# Fitting a helical minibinder to a HEAT repeat protein

A lone tryptophan lies among the valines and leucines of this binding site, offering its broad aromatic ring to a partner. The target is a HEAT repeat domain-containing protein from an Alphaproteobacteria bacterium, and the binder is an 85-residue minibinder that meets it with two helices. Every structure and binding effect described here comes from computation, not from measurement.

Target sequence: MPGEIRTKLGQFRSVYTDAFERDYPQLIRNLEHWELSEEDCEALEVFAAQSENNRICLGLYLAKYSPRESFSRKRGYHILDKAIEESYLNDDPEREVLIQGILSFIRTNPPAFARMYHVAKSWETVRAALAKKAG

Starting binder: SEEDLKELQEIEDDADDKFDKAEKKFLKNAEEILERIQSDGGESVEDIDEDFQEGVDDFLLELARIDIRVEMRLDDTLKRIRRAQ

A model of the two together, with the target as the first chain:
């Protein structure tokens, strides 16, 4: 994995998941049980309403830990798809970190990583050229 | 069944086509950006960098959406297969 991509994945973890794992460890453990209680669902709604980061974190954990074919898993995918779209529309300078983190968090070896590696040399060449021209 | 295996293969083939298109678009944009960097046109580095970053964001967004939508299609197909058993 190119060093820049690996560094950005580390940044993603520290920005989006560390606080959730620190502050809500029991809720994460309950997600691993395939279904959430009504109380858990209410806690997740309160958590998600507090910030965009919390909403994205909810989407990540629902997409990763919910049973396949469940409504919770589909909700997780929807949250992430919308967050990606909104980060692009708002010209978020951190959207690249978000997108790479989503890809690496949900799946151990997503097909998208192969394509990132395919273009890595060209990407690094442009970055080097920009840095040189800047001066 | 045979039709189910064909459907799963079609999902993978459709995704590969979209990944190929996204990759080719990124590489073409990167080549055009490199030409702008190397030209004597006087364009600011900040403007070129912003355009390249937009192209990077478009690429990554498309990859993520292809991945997510493949997972959605696989879920739907697997649900149908289990009901047939």

Each design applies one or more edits to the incumbent, the best binder so far.

## The first helix and the target's Arg115

E23Q is expected to be a much weaker binder than the starting design. The binder's Glu23, on the first helix, forms a salt bridge with the target's Arg115, hydrogen-bonds to His118 and rests against Val119. Glutamine has nearly the same shape but no charge, which suggests that the charge matters. The variant cannot be placed reliably on the target, so its contacts are unknown.

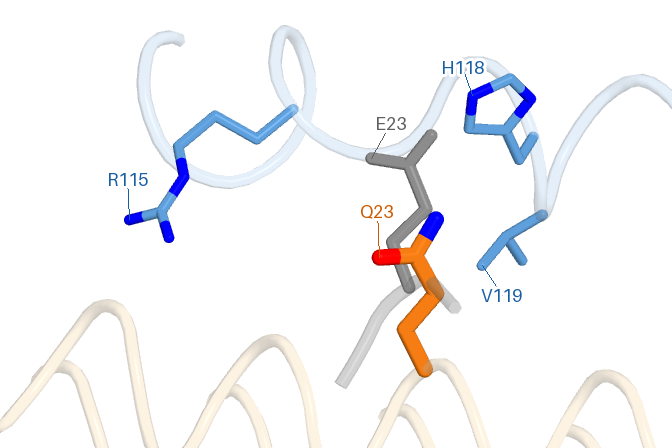
E23Q beside the target's Arg115, His118 and Val119, with the old side chain gray, the new one orange and target residues blue. Throughout, dashed lines are the polar contacts of just the one model drawn; the discussion ignores those that don't recur across predictions.

Combining E23Q, I48K and L60T also sharply reduces predicted binding. On the binder's second helix, Ile48 normally touches the target's Leu130, while Leu60 meets the target's Glu96, Met116 and Trp123. Both become more polar, and no dependable binding mode emerges. Since E23Q is so damaging alone, their own cost cannot be judged.

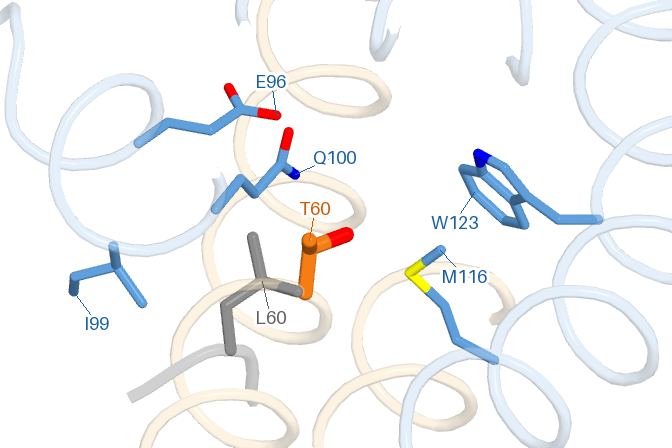
L60T with the target's Glu96, Met116 and Trp123.

F19E is predicted to destabilize the complex severely. The binder's Phe19, one turn from Glu23, lies against the target's Pro111, Ala112 and Arg115. An acid near an arginine might seem attractive, but this variant has no trustworthy pose. The ring probably covers nonpolar surface that glutamate cannot.

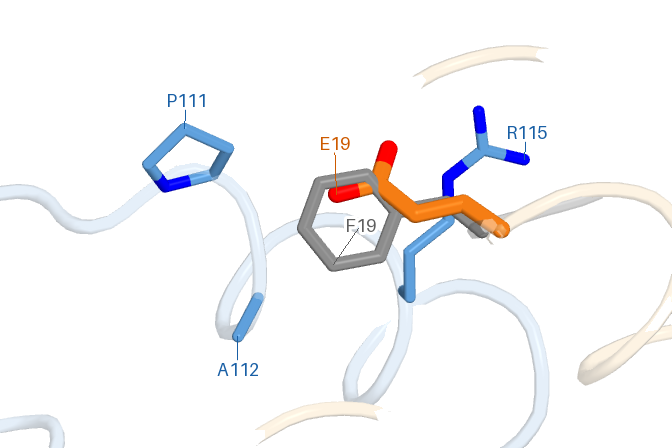
F19E laid onto the earlier design's pose, with the target's Pro111, Ala112 and Arg115.

## Along the second helix

With D76S, predicted binding is essentially unchanged, and the starting design remains the incumbent. The binder's Asp76 pairs with the target's Lys74, whereas serine makes no lasting contact. A salt bridge near the edge of an interface may be worth little, since water solvates the separated charges well.

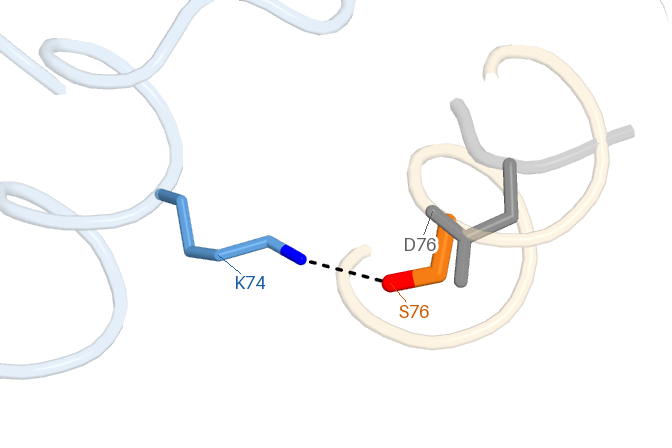
D76S opposite the target's Lys74.

The modelled interface deteriorates badly with L60F, L74A and L78M. The binder's Leu60 sits in the middle of the interface, while Leu74 and Leu78 only graze the target's loop at Arg68. A rigid ring might crowd the centre, or the other edits might disturb the binder's own packing, but without a reliable structure the cause stays open.

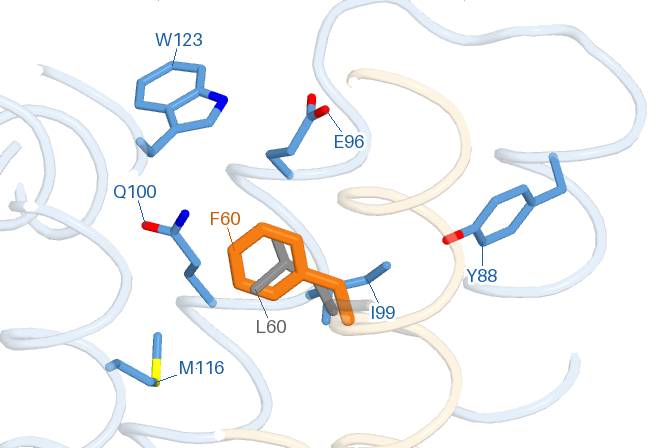
L60F among the target's Tyr88, Ile99, Met116 and Trp123.

V70K improves predicted binding and becomes the incumbent. The binder's Val70 has no steady partner, and lysine only brushes the target's Asn109. Elsewhere, binder Leu61 gains packing on target Ile99, while binder Asp57 and Leu60 lose their contacts with target Arg95 and Trp123, respectively. These mixed changes do not clearly explain the gain.

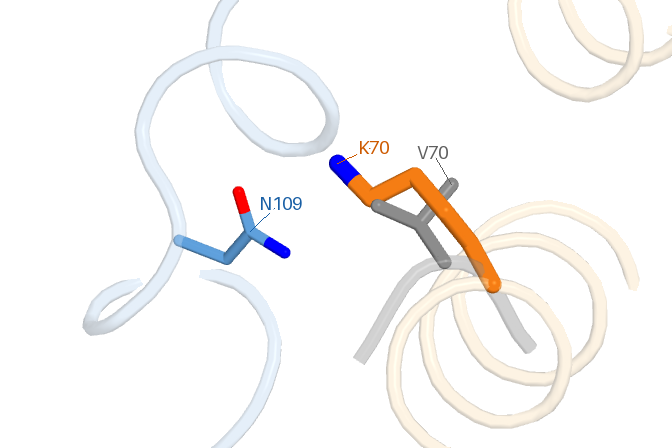
V70K near the target's Asn109.

## Across both helices

The design with E23Q, D49E and L60D is expected to be a far weaker binder, and its pose shifts. Binder Gln23 lacks the salt bridge to target Arg115 and the hydrogen bond to His118. Binder Asp60 gives up leucine's packing on target Leu103 and Met116, a nonpolar patch that presumably disfavors a charge. Binder Glu49 keeps aspartate's contacts with target Arg127 and Leu130, making it the least likely culprit.

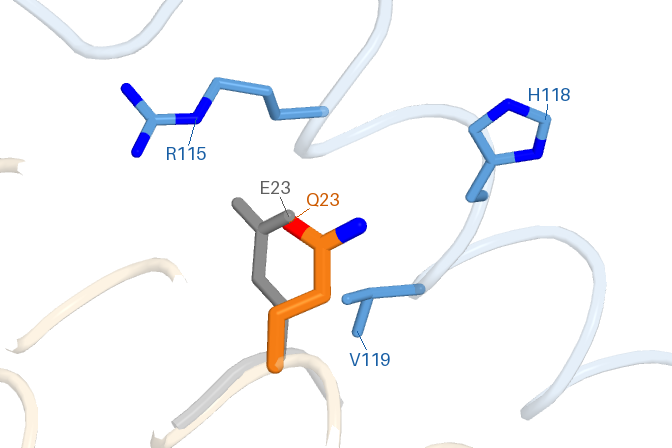
E23Q with the target's Arg115, His118 and Val119, the old binder laid onto the new pose.

D16S leaves predicted binding about where it was and is not kept. In the incumbent, Asp16 on the first helix forms a salt bridge with the target's Arg115, which serine scarcely reaches. The binder's Glu23 also loses its packing on that arginine but keeps its salt bridge, which may make Asp16 dispensable.

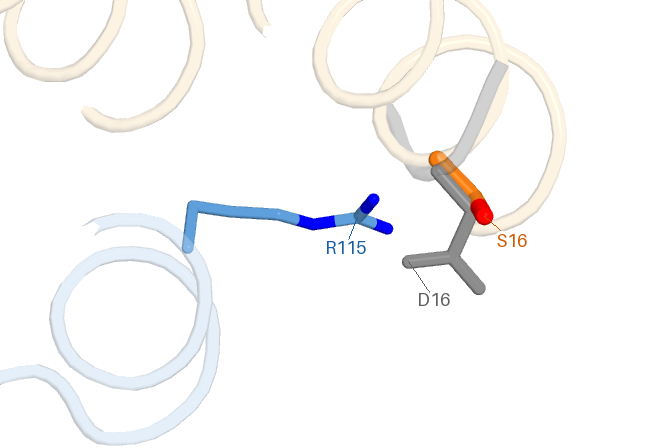
D16S beside the target's Arg115.

Together, L27Q, I37Q and A64I are predicted to destabilize the complex greatly. Binder Leu27 touches target Val119, binder Ile37 covers target Ala129, Leu130 and Lys133, and binder Ala64 fits against target Ile102 and Ile106. The edits make two nonpolar contacts polar and add bulk where space may be tight. No credible pose results, and any of the three could contribute.

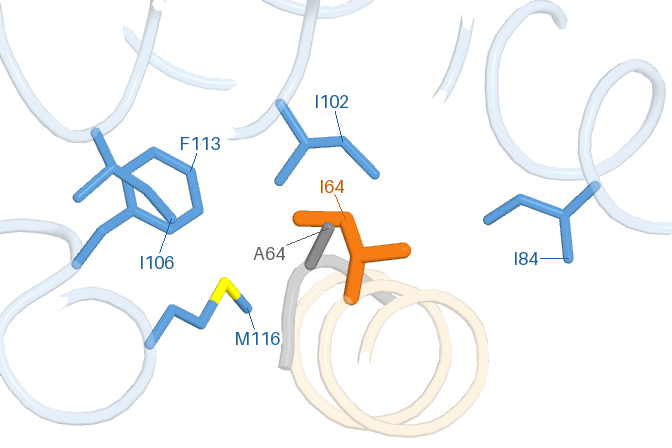
A64I among the target's Ile84, Ile102 and Ile106.

Predicted binding falls steeply with F52E, F59Y and R65M. The incumbent's Phe52 lies on the target's Trp123, Val126 and Arg127, its Phe59 on target Val119, and its Arg65 pairs with target Asp81 and Glu85. Trading a ring for a charge and removing salt bridges both look costly, but the variant's placement is uncertain and no edit is isolated.

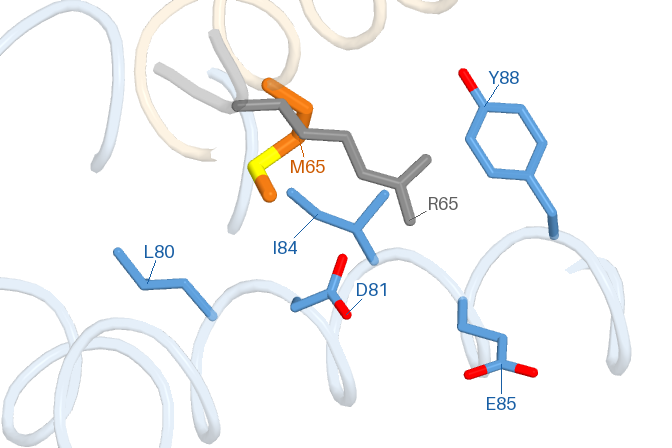
R65M with the target's Asp81, Ile84 and Glu85.

E10D makes no appreciable difference to the modelled interface, so the incumbent stays. Neither acid contacts the target steadily from this early position on the first helix, so shortening the side chain has little to disturb.

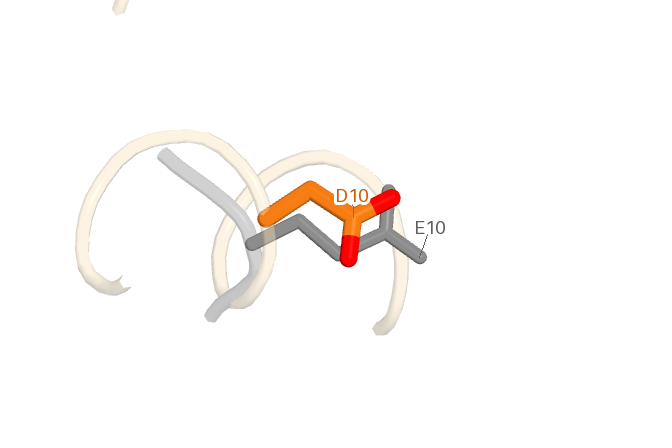
E10D, with no target residue close enough to be drawn.

## Around the target's Tyr77 and Phe105

I68A is expected to bind much more weakly. The binder's Ile68 nestles against the target's Tyr77, Leu80 and Phe105, and with alanine there the complex cannot be modelled with confidence. A methyl group is probably too small to fill this hydrophobic patch.

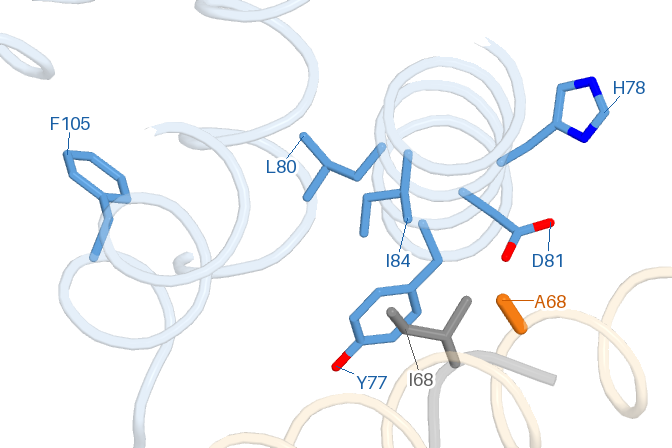
I68A facing the target's Tyr77, Leu80 and Phe105.

D67A, E71I and L78R together are predicted to stabilize the complex, and all three join V70K in the incumbent. Binder Asp67 had hydrogen-bonded to target Asn109 and touched Ala112, whereas alanine rests on target Phe105. Binder Ile71 keeps glutamate's contact with target Tyr77 but loses its salt bridge to Arg68, as the binder's Asp75 also does. Binder Leu78 had only skimmed target Glu69, and arginine now sits near the like charge of target Arg68.

Replacing two acids with nonpolar groups beside aromatic rings plausibly outweighs these electrostatic costs, though no single edit can take the credit.

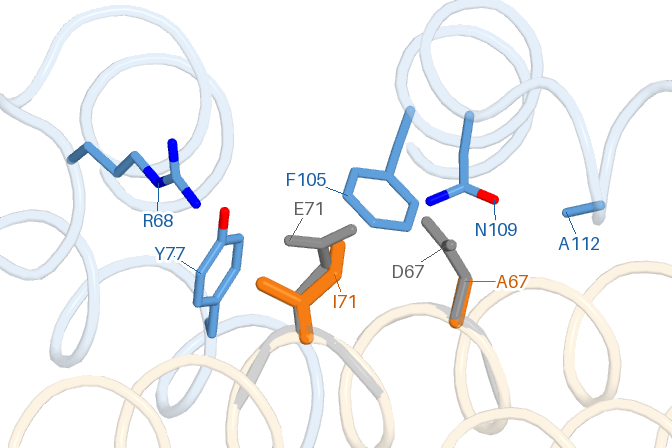
E71I and D67A with the target's Arg68, Tyr77, Phe105 and Asn109.

## The central patch at the target's Met116

The modelled interface deteriorates with A30L, D49E and L60Y. Binder Leu30 leans on target Ser122, which alanine hardly reached, and binder Glu49 loses the salt bridge to target Arg127 while touching Trp123. Binder Tyr60 keeps target Met116 but leaves Leu103 and Ile106 for Glu96, Ile99, Val119 and a hydrogen bond to Gln100. Contacts along the first helix also rearrange, so this design alone cannot identify the cause.

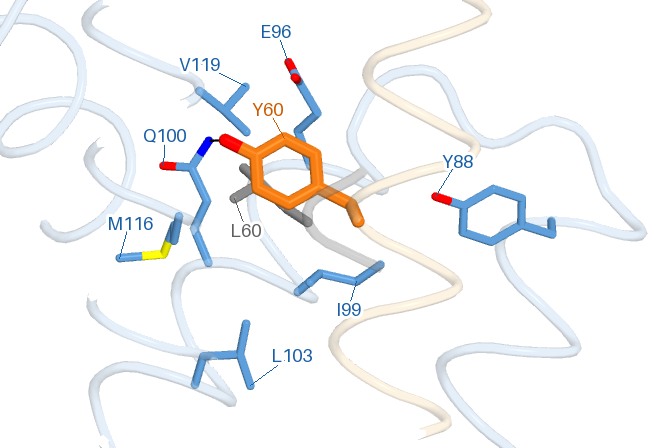
L60Y among the target's Glu96, Ile99, Gln100, Leu103, Met116 and Val119.

L60Y by itself reduces predicted binding too, so it could account for the previous loss. Tyrosine again trades the target's Leu103 and Ile106 for the region around Glu96, Ile99 and Gln100. The binder's Val56 and Leu61 also lose their hold on target Trp123 and Ile99, respectively. The larger ring seems to make its contacts at its neighbors' expense.

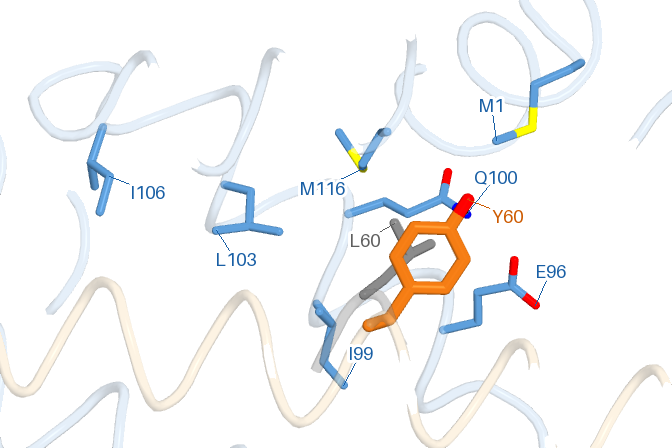
L60Y with the target's Ile99, Gln100, Leu103, Ile106 and Met116.

## The flanks and the centre

Predicted binding holds steady with L27D, which is not carried forward. The binder's Leu27 packs against the target's Val119, whereas aspartate hydrogen-bonds to target Ser122. The new bond may compensate for the lost packing, showing how a nearby polar partner can make a drastic edit tolerable.

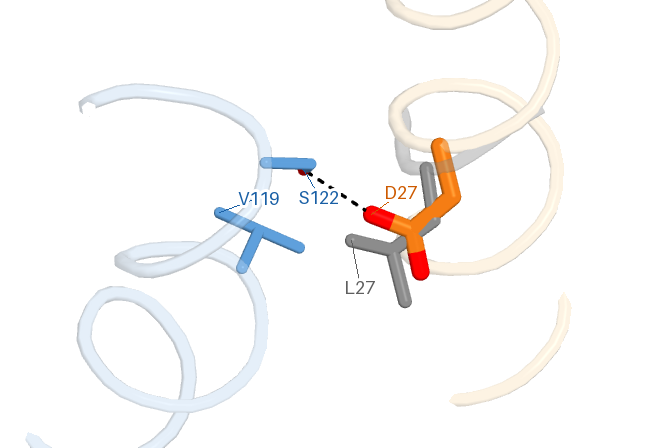
L27D with the target's Val119 and Ser122.

D49E alone is expected to bind about as well as the incumbent, which stays. The longer binder side chain still touches the target's Leu130 but no longer pairs with Arg127. That salt bridge appears to add little, so D49E probably did not drive the losses in the earlier combinations.

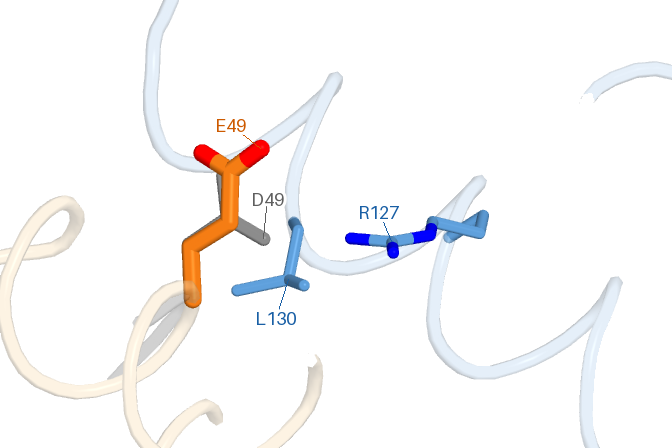
D49E beside the target's Arg127 and Leu130.

M72F is predicted to destabilize the complex strongly. The binder's Met72 rests on the target's Tyr77, and phenylalanine keeps that contact while adding Lys74. However, binder Ile68 loses target Tyr77 and Leu80, and binder Arg65 stops packing against target Glu85. The stiff ring probably pries apart a patch where flexible methionine fits.

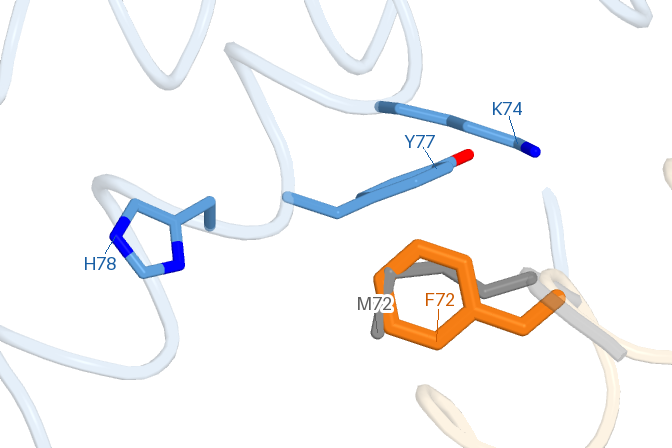
M72F with the target's Lys74, Tyr77 and His78.

With E23Q, L60Y and K79A, predicted binding is greatly reduced. Binder Gln23 touches target Arg115 without a salt bridge and loses His118, while binder Tyr60 retains only target Met116. Binder Ala79 cannot make lysine's hydrogen bond to the backbone of target Glu69. The first two edits are each harmful alone, so the part played by K79A is unclear.

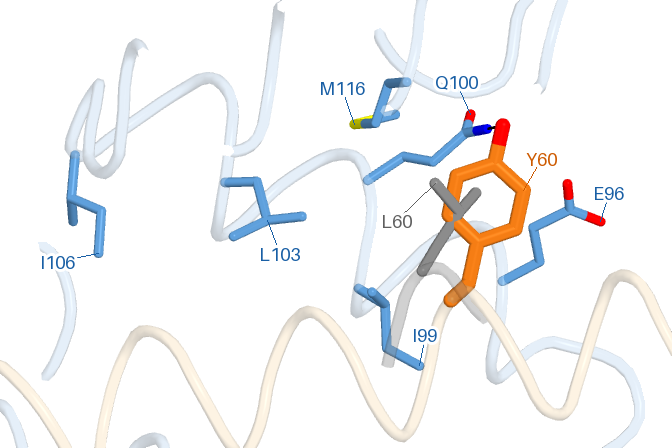
L60Y near the target's Ile99, Leu103, Ile106 and Met116.

## The whole interface

The best design carries D67A, V70K, E71I and L78R. It is expected to be a far stronger binder than the start, and its interface is modelled with confidence.

Final binder: SEEDLKELQEIEDDADDKFDKAEKKFLKNAEEILERIQSDGGESVEDIDEDFQEGVDDFLLELARIAIRKIMRLDDTRKRIRRAQ

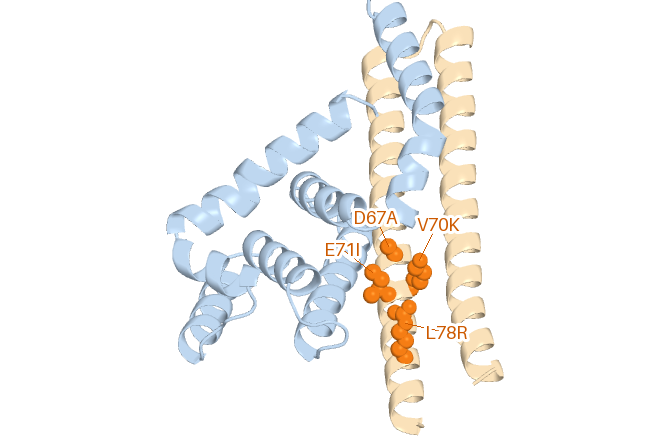
The final complex, with the target pale blue, the binder pale orange and side chains that differ from the start as orange spheres.

The predictions favor a binder with an aromatic ring at position 19 and an acid at 23, serving the target's Arg115 and its neighbors. On the second helix they favor leucine at 60 against target Leu103, Ile106 and Met116, isoleucine at 68 against target Tyr77, Leu80 and Phe105, and flexible methionine at 72. Lysine at 70 helps for unclear reasons, while nonpolar residues at 67 and 71 with arginine at 78 are supported only as a set. The binder's Ile37, Phe52, Phe59, Ala64 and Arg65 look worth keeping, though that evidence comes from combined edits.

Binder positions 10, 16, 27, 49 and 76 tolerate the single edits tried, even where a salt bridge disappears. The predictions argue against neutralizing the binder's Glu23, putting an acid at 19, shrinking Ile68, or forcing aromatic rings into positions 60 and 72.